Substitutions in a minibinder against a bacterial carrier domain-containing protein

Target sequence: MNQLAETYNILKKSLKEIENILAQEIATILSVDPSTVIKDVPLHEMGVDSLSFVELLVFIEKTFNIKLMESGLTREDFRTIHSLASSISYTGYRL

Starting binder sequence: MSEEILKLLEEAYELAEKALEKGKISEATAEKIKAEIEELWSEVKGEGEFDDEAFKEYGIEGILEALGSPKFKELLEELVEIRRKMRQ

Predicted complex (target, then binder):
């Protein structure tokens, strides 16, 4: 196994774990069953309003120790749970 | 940017009133939060304009800028705590 493949596997595990953490929090914010949260659907289509979105961002900053203003993330990164988890994973966070 | 922040402040004002009605915050706390919202509202209105078709539902750029401002961030974190209490 080479270093590139080993690094890729670590990033994929981190991504899946981050996706699950985000989905659980969104389910809590929306008061729905986590199994109903779809990771590739735009957040606003799931009912995430402005204050729910702020609640999610505060959660992300505290949970992953990220300052989102300084992170370089753009609105495309916040489109879905998958895109958001990918962006968090790319900043190098380990669970 | 200014339109997304003004909408967020309107929702925050409504949250403070509902939390007071349900007894989740005191009258003194509600008045403090409303005063902070009114101050921020005045500052945002002073900037003047908003442009465009972007992520209007969330106003991501405006919200990210607010999280970078100590004044806004403190208010937003307090509102998040109130919203969590409302859910209980």
């Amino acid at each position: 196994m080479n270093q590139l493949a080993e690094t890729y596997n670590i990033l994929k595990k981190s991504l899946k774990e981050i996706e699950n953490i985000l989905a659980q929090e969104i389910a809590t914010i929306l008061s729905v069953d986590p199994s109903t949260v779809i990771k590739d659907v735009p957040l606003h289509e799931m009912g995430v309003d402005s204050l729910s979105f702020v609640e999610l961002l505060v959660f992300i900053e505290k949970t992953f120790n990220i300052k989102l203003m300084e992170s370089g993330l753009t609105r495309e990164d916040f489109r879905t749970i998958h895109s958001l988890a990918s962006s968090i994973s790319y900043t190098g966070y380990r669970l | 940017m200014s339109e997304e922040i003004l909408k967020l402040l309107e929702e925050a004002y409504e949250l403070a009133e509902k939390a007071l009605e349900k007894g989740k915050i005191s009258e003194a706390t509600a008045e403090k939060i409303k005063a902070e919202i009114e101050e921020l509202w005045s500052e945002v209105k002073g900037e003047g304009e908003f442009d465009d078709e972007a992520f209007k539902e969330y106003g991501i750029e405006g919200i990210l800028e607010a999280l970078g401002s100590p004044k806004f961030k403190e208010l937003l974190e307090e509102l998040v705590e109130i919203r969590r209490k409302m859910r209980q």

All structures here are computed, and so is every judgment that a substitution strengthens, weakens or maintains binding; nothing is measured.

1. L8H with E61W gives a predicted loss. The binder's L8, in helix 1, lies against target S50, L51 and V54, whereas histidine only grazes S50. In helix 3, W61 reaches target L57 and M69 but gives up the salt bridge to target R75. Binder L15 also loses target L51, and binder I60 loses target R75 and F78. Thinner nonpolar contact is a plausible cause, though either substitution could be responsible. The starting sequence remains the working design.

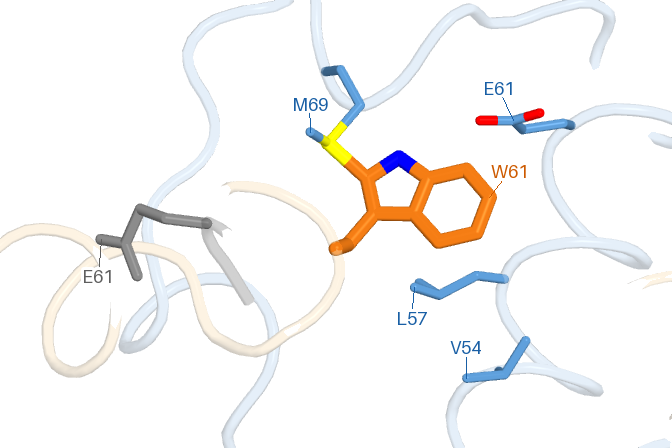
E61W near target V54, L57, E61 and M69, with the old binder laid onto the new pose, the old side chain gray, the new one orange and target residues blue. In every panel, a dashed line is a polar contact in that particular model; a bond that most other predictions lack is treated as absent in the text.

2. Y58T, L67W and V80K together bring a large predicted loss and are dropped. No reliable complex emerges, so only the old contacts offer clues. The binder's loop residue Y58 hydrogen-bonds to the target backbone at L43, H44 and V48, binder L67 touches target L57, and binder V80 sits against target V54, E55 and V58. A bulky tryptophan or a charged lysine may fit poorly on this largely nonpolar surface.

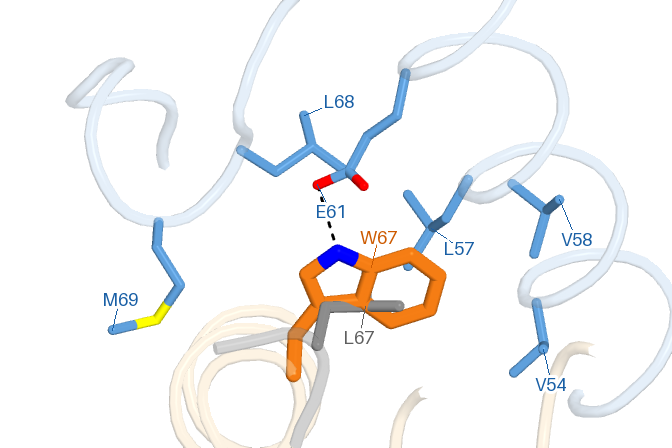
L67W with target V54, L57, V58, E61, L68 and M69.

3. F55Y plus E61Y leaves predicted binding essentially unchanged, and the working design stays. The binder's loop position 55 makes no lasting target contact with either ring. Y61 gives up the salt bridge to target R75 and finds no other partner, while binder E11 gains a hydrogen bond to the backbone of target L51 and moves near the like-charged target D49. The bridge from position 61 appears dispensable here.

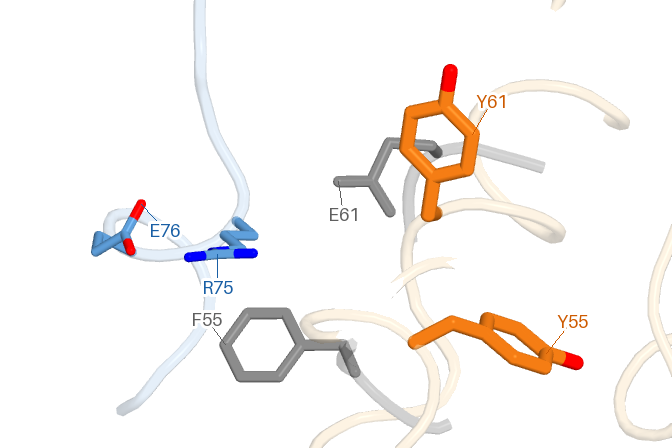
E61Y and F55Y with target R75 and E76.

4. A large predicted loss follows L8A, E61I and R87E, and the variant is set aside. Its placement on the target is too uncertain to read. In the working design, R87 in binder helix 4 hydrogen-bonds to the backbone of target T28 and I29 and pairs with target E55. Glutamate cannot donate those hydrogen bonds and would probably repel E55. Alanine also shortens the binder side chain that covers target L51 and V54, and isoleucine cannot pair with target R75, so several causes are possible.

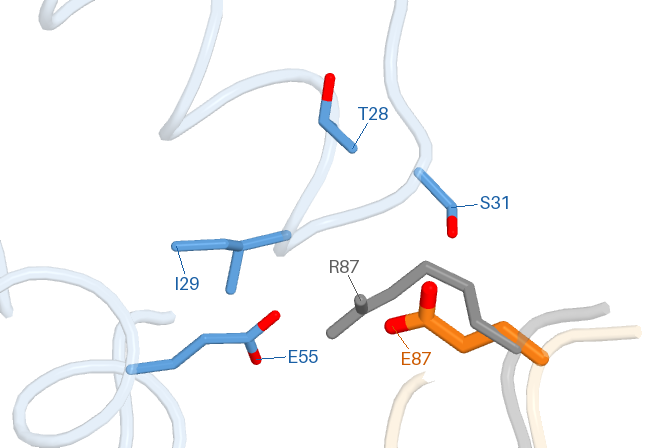
R87E near target T28, I29, S31 and E55, with the variant laid onto the earlier design's pose.

5. V80F, R83H and R87Q, all in binder helix 4, produce a large predicted loss, with no dependable binding geometry. Binder R83 normally forms salt bridges with target D49 and E55 and a hydrogen bond with target S52, and R87 also pairs with that E55. Histidine and glutamine would remove most of this positive charge from an acidic patch, and phenylalanine may crowd target V54 and V58. None is kept.

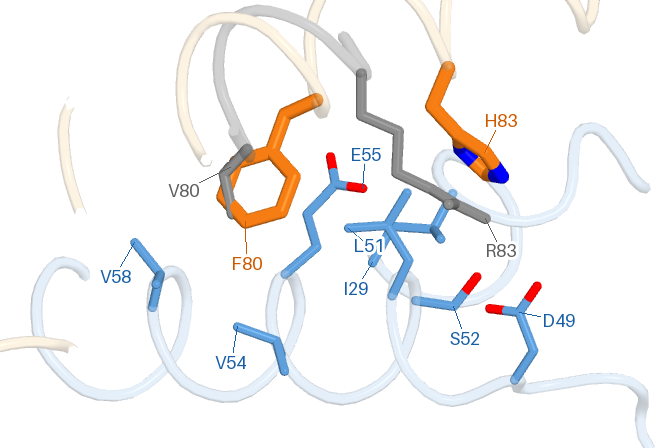
V80F and R83H with target I29, D49, L51, S52, V54, E55 and V58.

6. With E11D, E57A and E77M, the prediction shows neither gain nor loss. In binder helix 1, D11 keeps the contact with target L51 and adds a hydrogen bond to target S50. A57 lets go of target H44, and M77 only brushes target V58, which the glutamate rested against. These contacts may matter little, or the changes may cancel. The working design is unchanged.

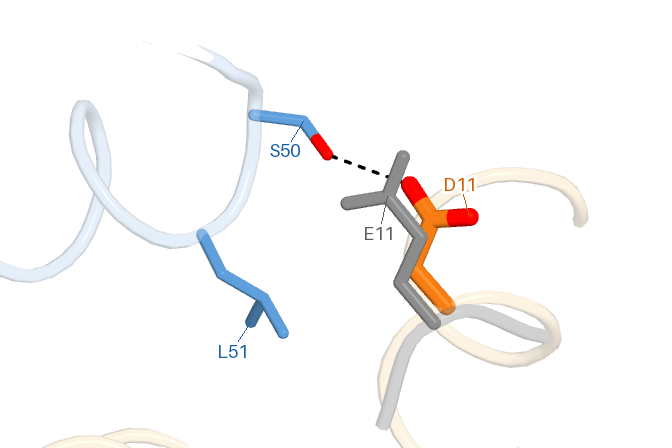
E11D with target S50 and L51.

7. The pair L64R and R87L yields a large predicted loss and is discarded. The model cannot place this binder with any certainty. L64, in binder helix 3, originally nestles against target L68 and F78, an unfavorable setting for a charge. R87L makes the opposite exchange, putting a hydrocarbon where arginine served target E55 and nearby backbone. Either mismatch could account for the result.

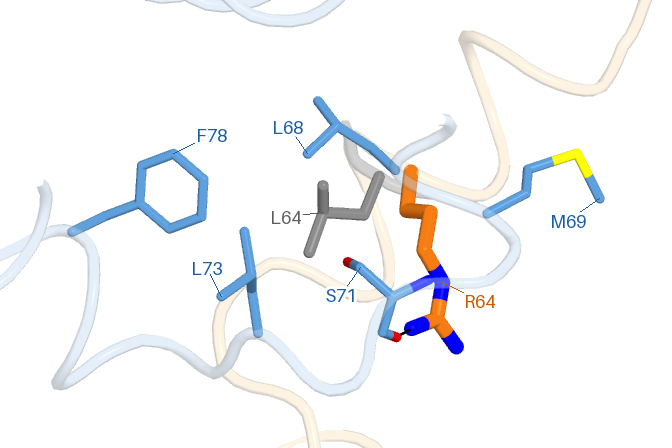
L64R with target L68, M69, S71, L73 and F78.

8. Combining E11V, L67M and R87I leads to a large predicted loss, again without a trustworthy complex, and nothing carries forward. Valine and methionine could in principle maintain the nonpolar contacts with target L51 and L57, but isoleucine cannot reproduce the polar contacts of binder R87. Every variant so far that replaces this arginine fares badly, which suggests it matters, although it is never changed alone.

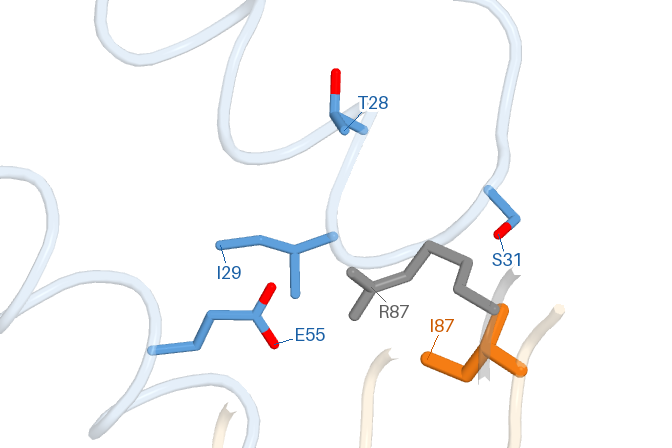
R87I with target T28, I29, S31 and E55.

9. Predicted binding holds level with I60E, E77M and V80I, so the working design stands. Binder I80 covers target V54, E55 and V58 as valine did, and M77 retains target V58. In helix 3, I60 spans target F53, R75 and F78, but E60 keeps only F53. The salt bridges from binder E61 to target R75 and from binder R83 to target E55 disappear, while binder E11 gains a hydrogen bond to the backbone of target S50. The contacts do not show clearly why these changes balance.

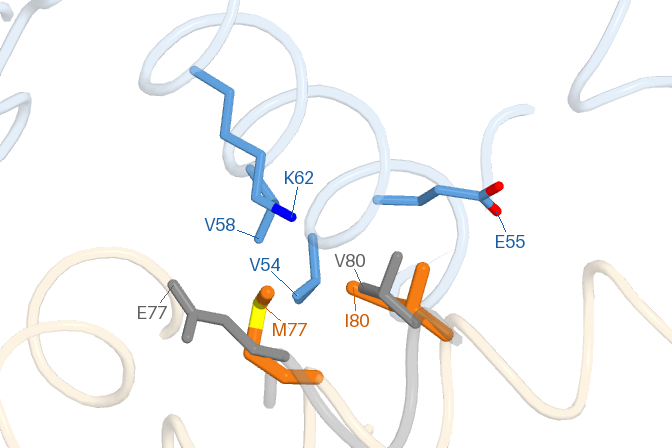
V80I and E77M with target V54, E55, V58 and K62.

10. Y58D, I63V and L67M deliver a large predicted gain, and this variant becomes the working design. Binder D58 abandons the tyrosine's backbone hydrogen bonds but stays against target H44 and forms a salt bridge with target R75. In helix 3, V63 keeps target F53 and V54 and adds S50, while M67 extends from target L57 to M69. Binder E11 gains a hydrogen bond to the backbone of target S50, although binder L8 loses target V54 and binder E77 loses target V58. The new charge pair and a better fit of helix 3 may both contribute. L67M also appears in variant 8, whose loss now seems more likely to stem from its other substitutions.

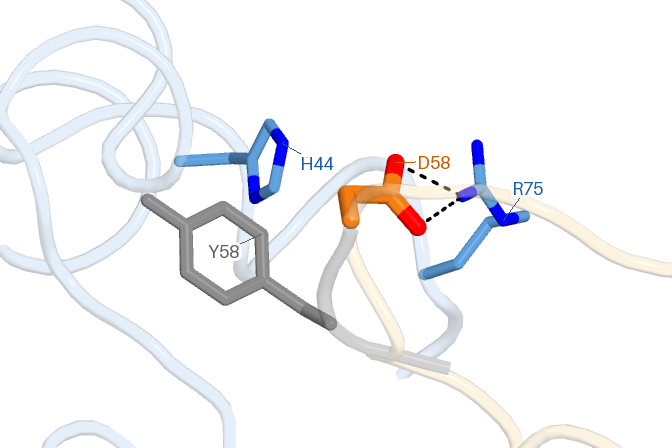
Y58D with target H44 and R75, the old binder laid onto the new pose.

11. I60E with K73R results in a predicted loss, and neither is adopted. R73, in binder helix 4, preserves the lysine's salt bridge to target E61. Binder E60 holds target F53 but loses R75 and F78, and the adjoining loop loosens, with binder K56 leaving target R75 and binder D58 leaving target H44. The contact changes point to position 60 as the likelier cause.

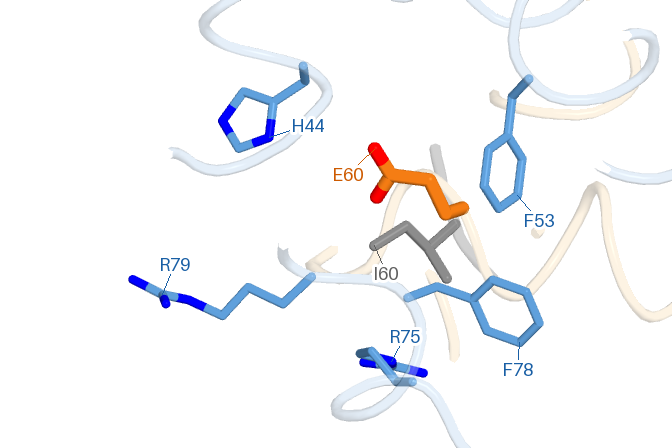
I60E with target H44, F53, R75, F78 and R79.

12. The variant carrying E3K, K32R and I60E shows a predicted loss and is not kept. Binder positions 3 and 32 have no consistent target contact before or after. E60 this time touches target R75, without a salt bridge, and leaves both F53 and F78. The same loop contacts vanish as in variant 11, and binder V63 loses target S50. Glutamate seems a poor substitute for isoleucine against these aromatic rings.

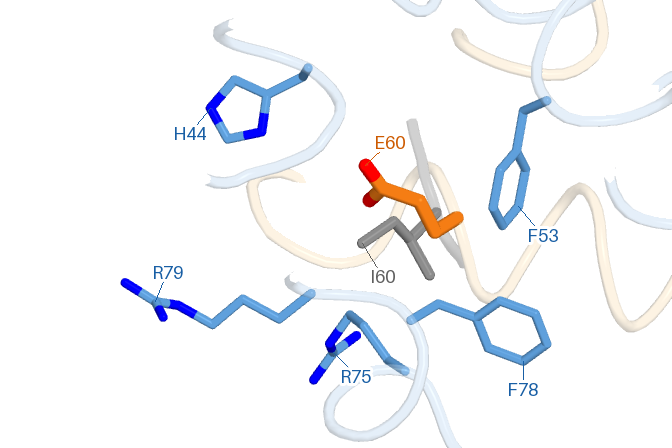
I60E beside target H44, F53, R75, F78 and R79.

13. M1S and K73R give a predicted gain, and both enter the working design. The binder's first residue stays clear of the target. R73 maintains the salt bridge to target E61, though it also approaches the positive target K67, and binder E77 no longer sits close to the like-charged target E61. Relief of that repulsion may help, but the contacts explain the gain only in part. The result adds to the suspicion that I60E drives the loss in variant 11.

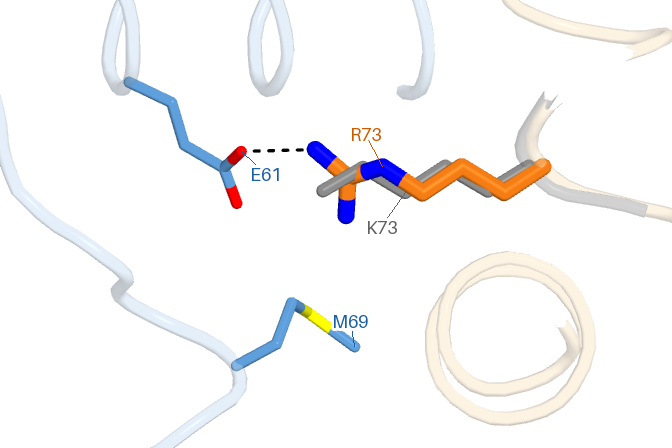
K73R with target E61 and M69.

14. For E11A with I60E, the outcome is a large predicted loss, and both are dropped. In the working design, binder E11 hydrogen-bonds to the backbone of target S50 and L51 despite lying near target D49; alanine merely touches L51. Binder I60 now covers target F53, R75, F78 and R79, of which glutamate retains only F53. Binder L64 also loses target M69, and binder M67 moves from target V54 to L57. Weakening helices 1 and 3 together may explain the size of the loss.

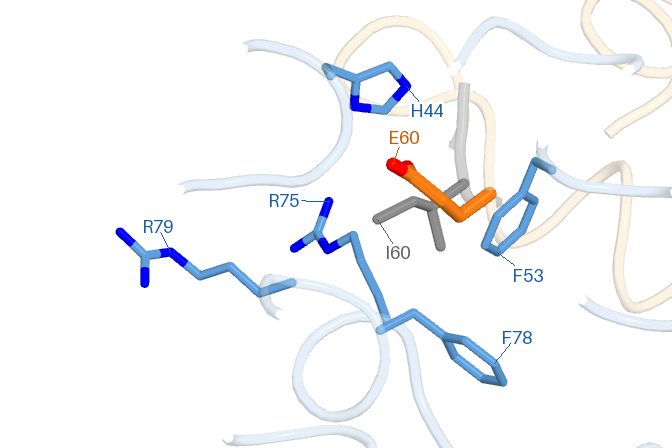
I60E among target H44, F53, R75, F78 and R79.

15. E11A paired with L79I makes no appreciable difference to predicted binding, and the working design is retained. Binder A11 again lacks the backbone hydrogen bonds, but it also removes a negative charge from beside target D49. In binder helix 4, I79 reaches target L51, which the leucine did not steadily touch. E11 is therefore replaceable in this context, perhaps with help from I79, which implicates I60E in variant 14.

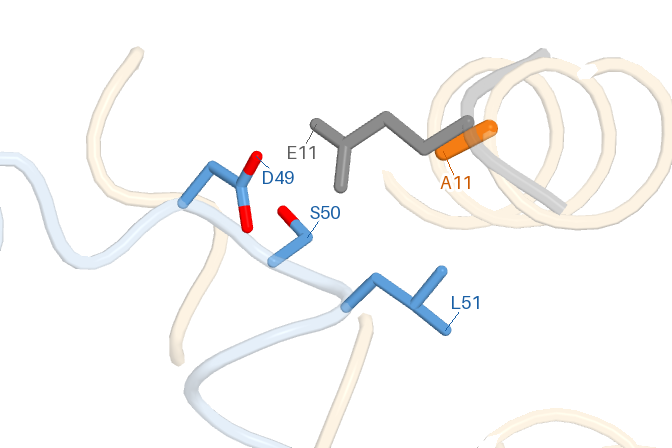
E11A with target D49, S50 and L51.

16. L15N, E36M and I60E incur a large predicted loss and go no further. Binder L15 rests against target L51, whereas the polar asparagine hardly reaches it, and binder E11 loses its hold on target D49 and S50. Binder position 36, in helix 2, is out of contact in both forms. E60 once more keeps only target F53. The loss of nonpolar contact at separate sites probably adds up.

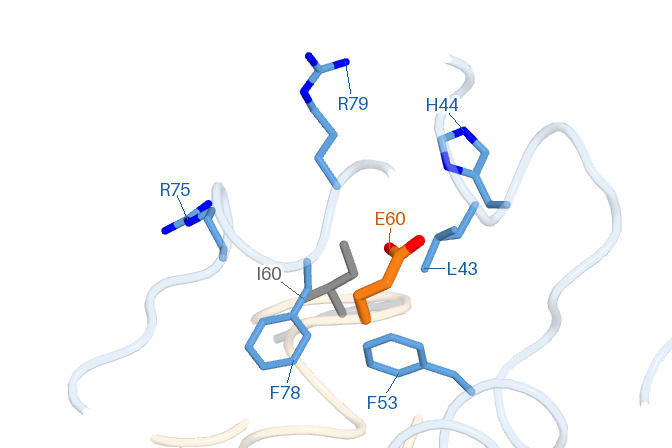
I60E with target L43, H44, F53, R75, F78 and R79.

17. A predicted loss accompanies K32R, I37V and I60E, leaving the working design in place. Binder positions 32 and 37 lie in helix 2 and do not engage the target. E60 only skims target F53 and R75, and binder L15 and V80 both lose target L51. New contacts from binder L64 and M67 to target L57 apparently fail to compensate. I60E is the likeliest cause, though I37V could act through the binder's fold.

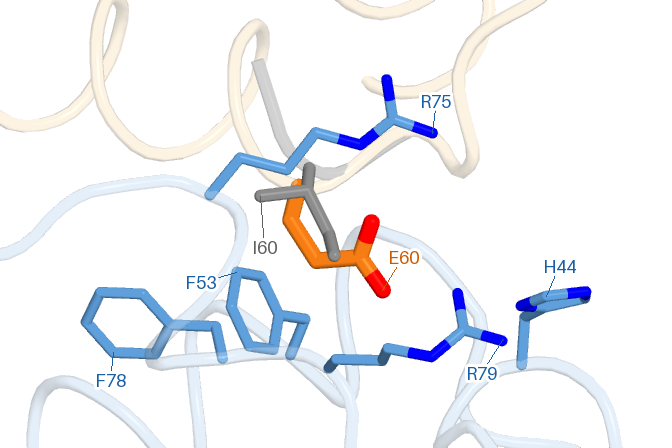
I60E near target H44, F53, R75, F78 and R79.

18. F55E, I60E and I82V come out as a predicted loss and are not adopted. Neither binder position 55 nor 82 makes a stable target contact with its old or new residue. E60 retains just target F53, while binder E61 loses close contact with target R75 and binder V63 slips off target S50 and V54. Again, helix 3 seems to sit less well without the isoleucine.

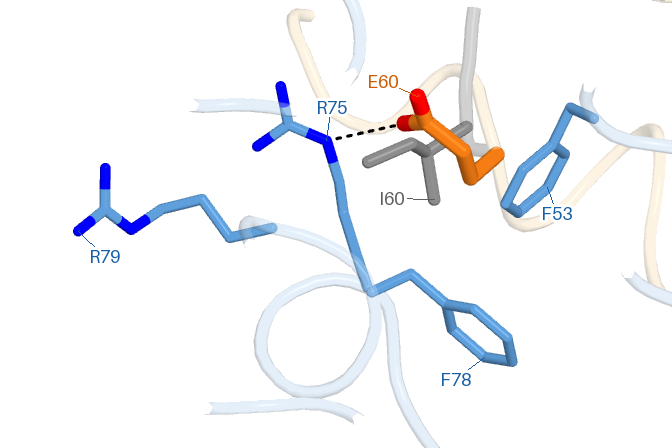
I60E with target F53, R75, F78 and R79.

The best design overall is variant 13, which carries M1S, Y58D, I63V, L67M and K73R. It shows a large predicted gain over the start, and its interface is modelled with confidence.

Final binder sequence: SSEEILKLLEEAYELAEKALEKGKISEATAEKIKAEIEELWSEVKGEGEFDDEAFKEDGIEGVLEAMGSPKFRELLEELVEIRRKMRQ

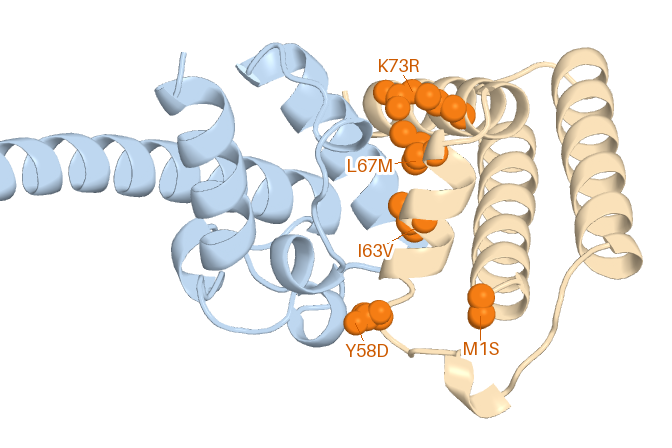
The whole final complex, with the target pale blue, the binder pale orange and the side chains that differ from the start as orange spheres.

The predictions favor a binder that covers this target's nonpolar surface with aliphatic side chains and meets the surrounding charges with opposite ones. Because substitutions come in groups, the preferences at single positions are inferences.

In binder helix 3, I60 against target F53, R75, F78 and R79 has the most support: glutamate there accompanies a predicted loss in every case except variant 9, which is made before Y58D, I63V and L67M enter. Binder L64 covers target M69 and F78, and binder V63, M67, L76 and V80 gather around target V54. Leucines at binder positions 8 and 15 cover target L51. Position 80 tolerates isoleucine, while variants with lysine or phenylalanine there fare badly.

Among the charged positions, the predictions favor arginines at binder 83, 84 and 87 facing target E55, with R84 also reaching target E25 and R87 lying against target T28 and I29. They also favor a positive residue at binder 73 opposite target E61, and aspartate at binder 58 beside target H44 and R75. Binder positions 11, 57, 61 and 77 accept some changes with little predicted effect. The changes to avoid are charges at binder positions 60 and 64, smaller or polar residues at 8 and 15, and removal of the arginines that face the target's acidic patch, above all R87.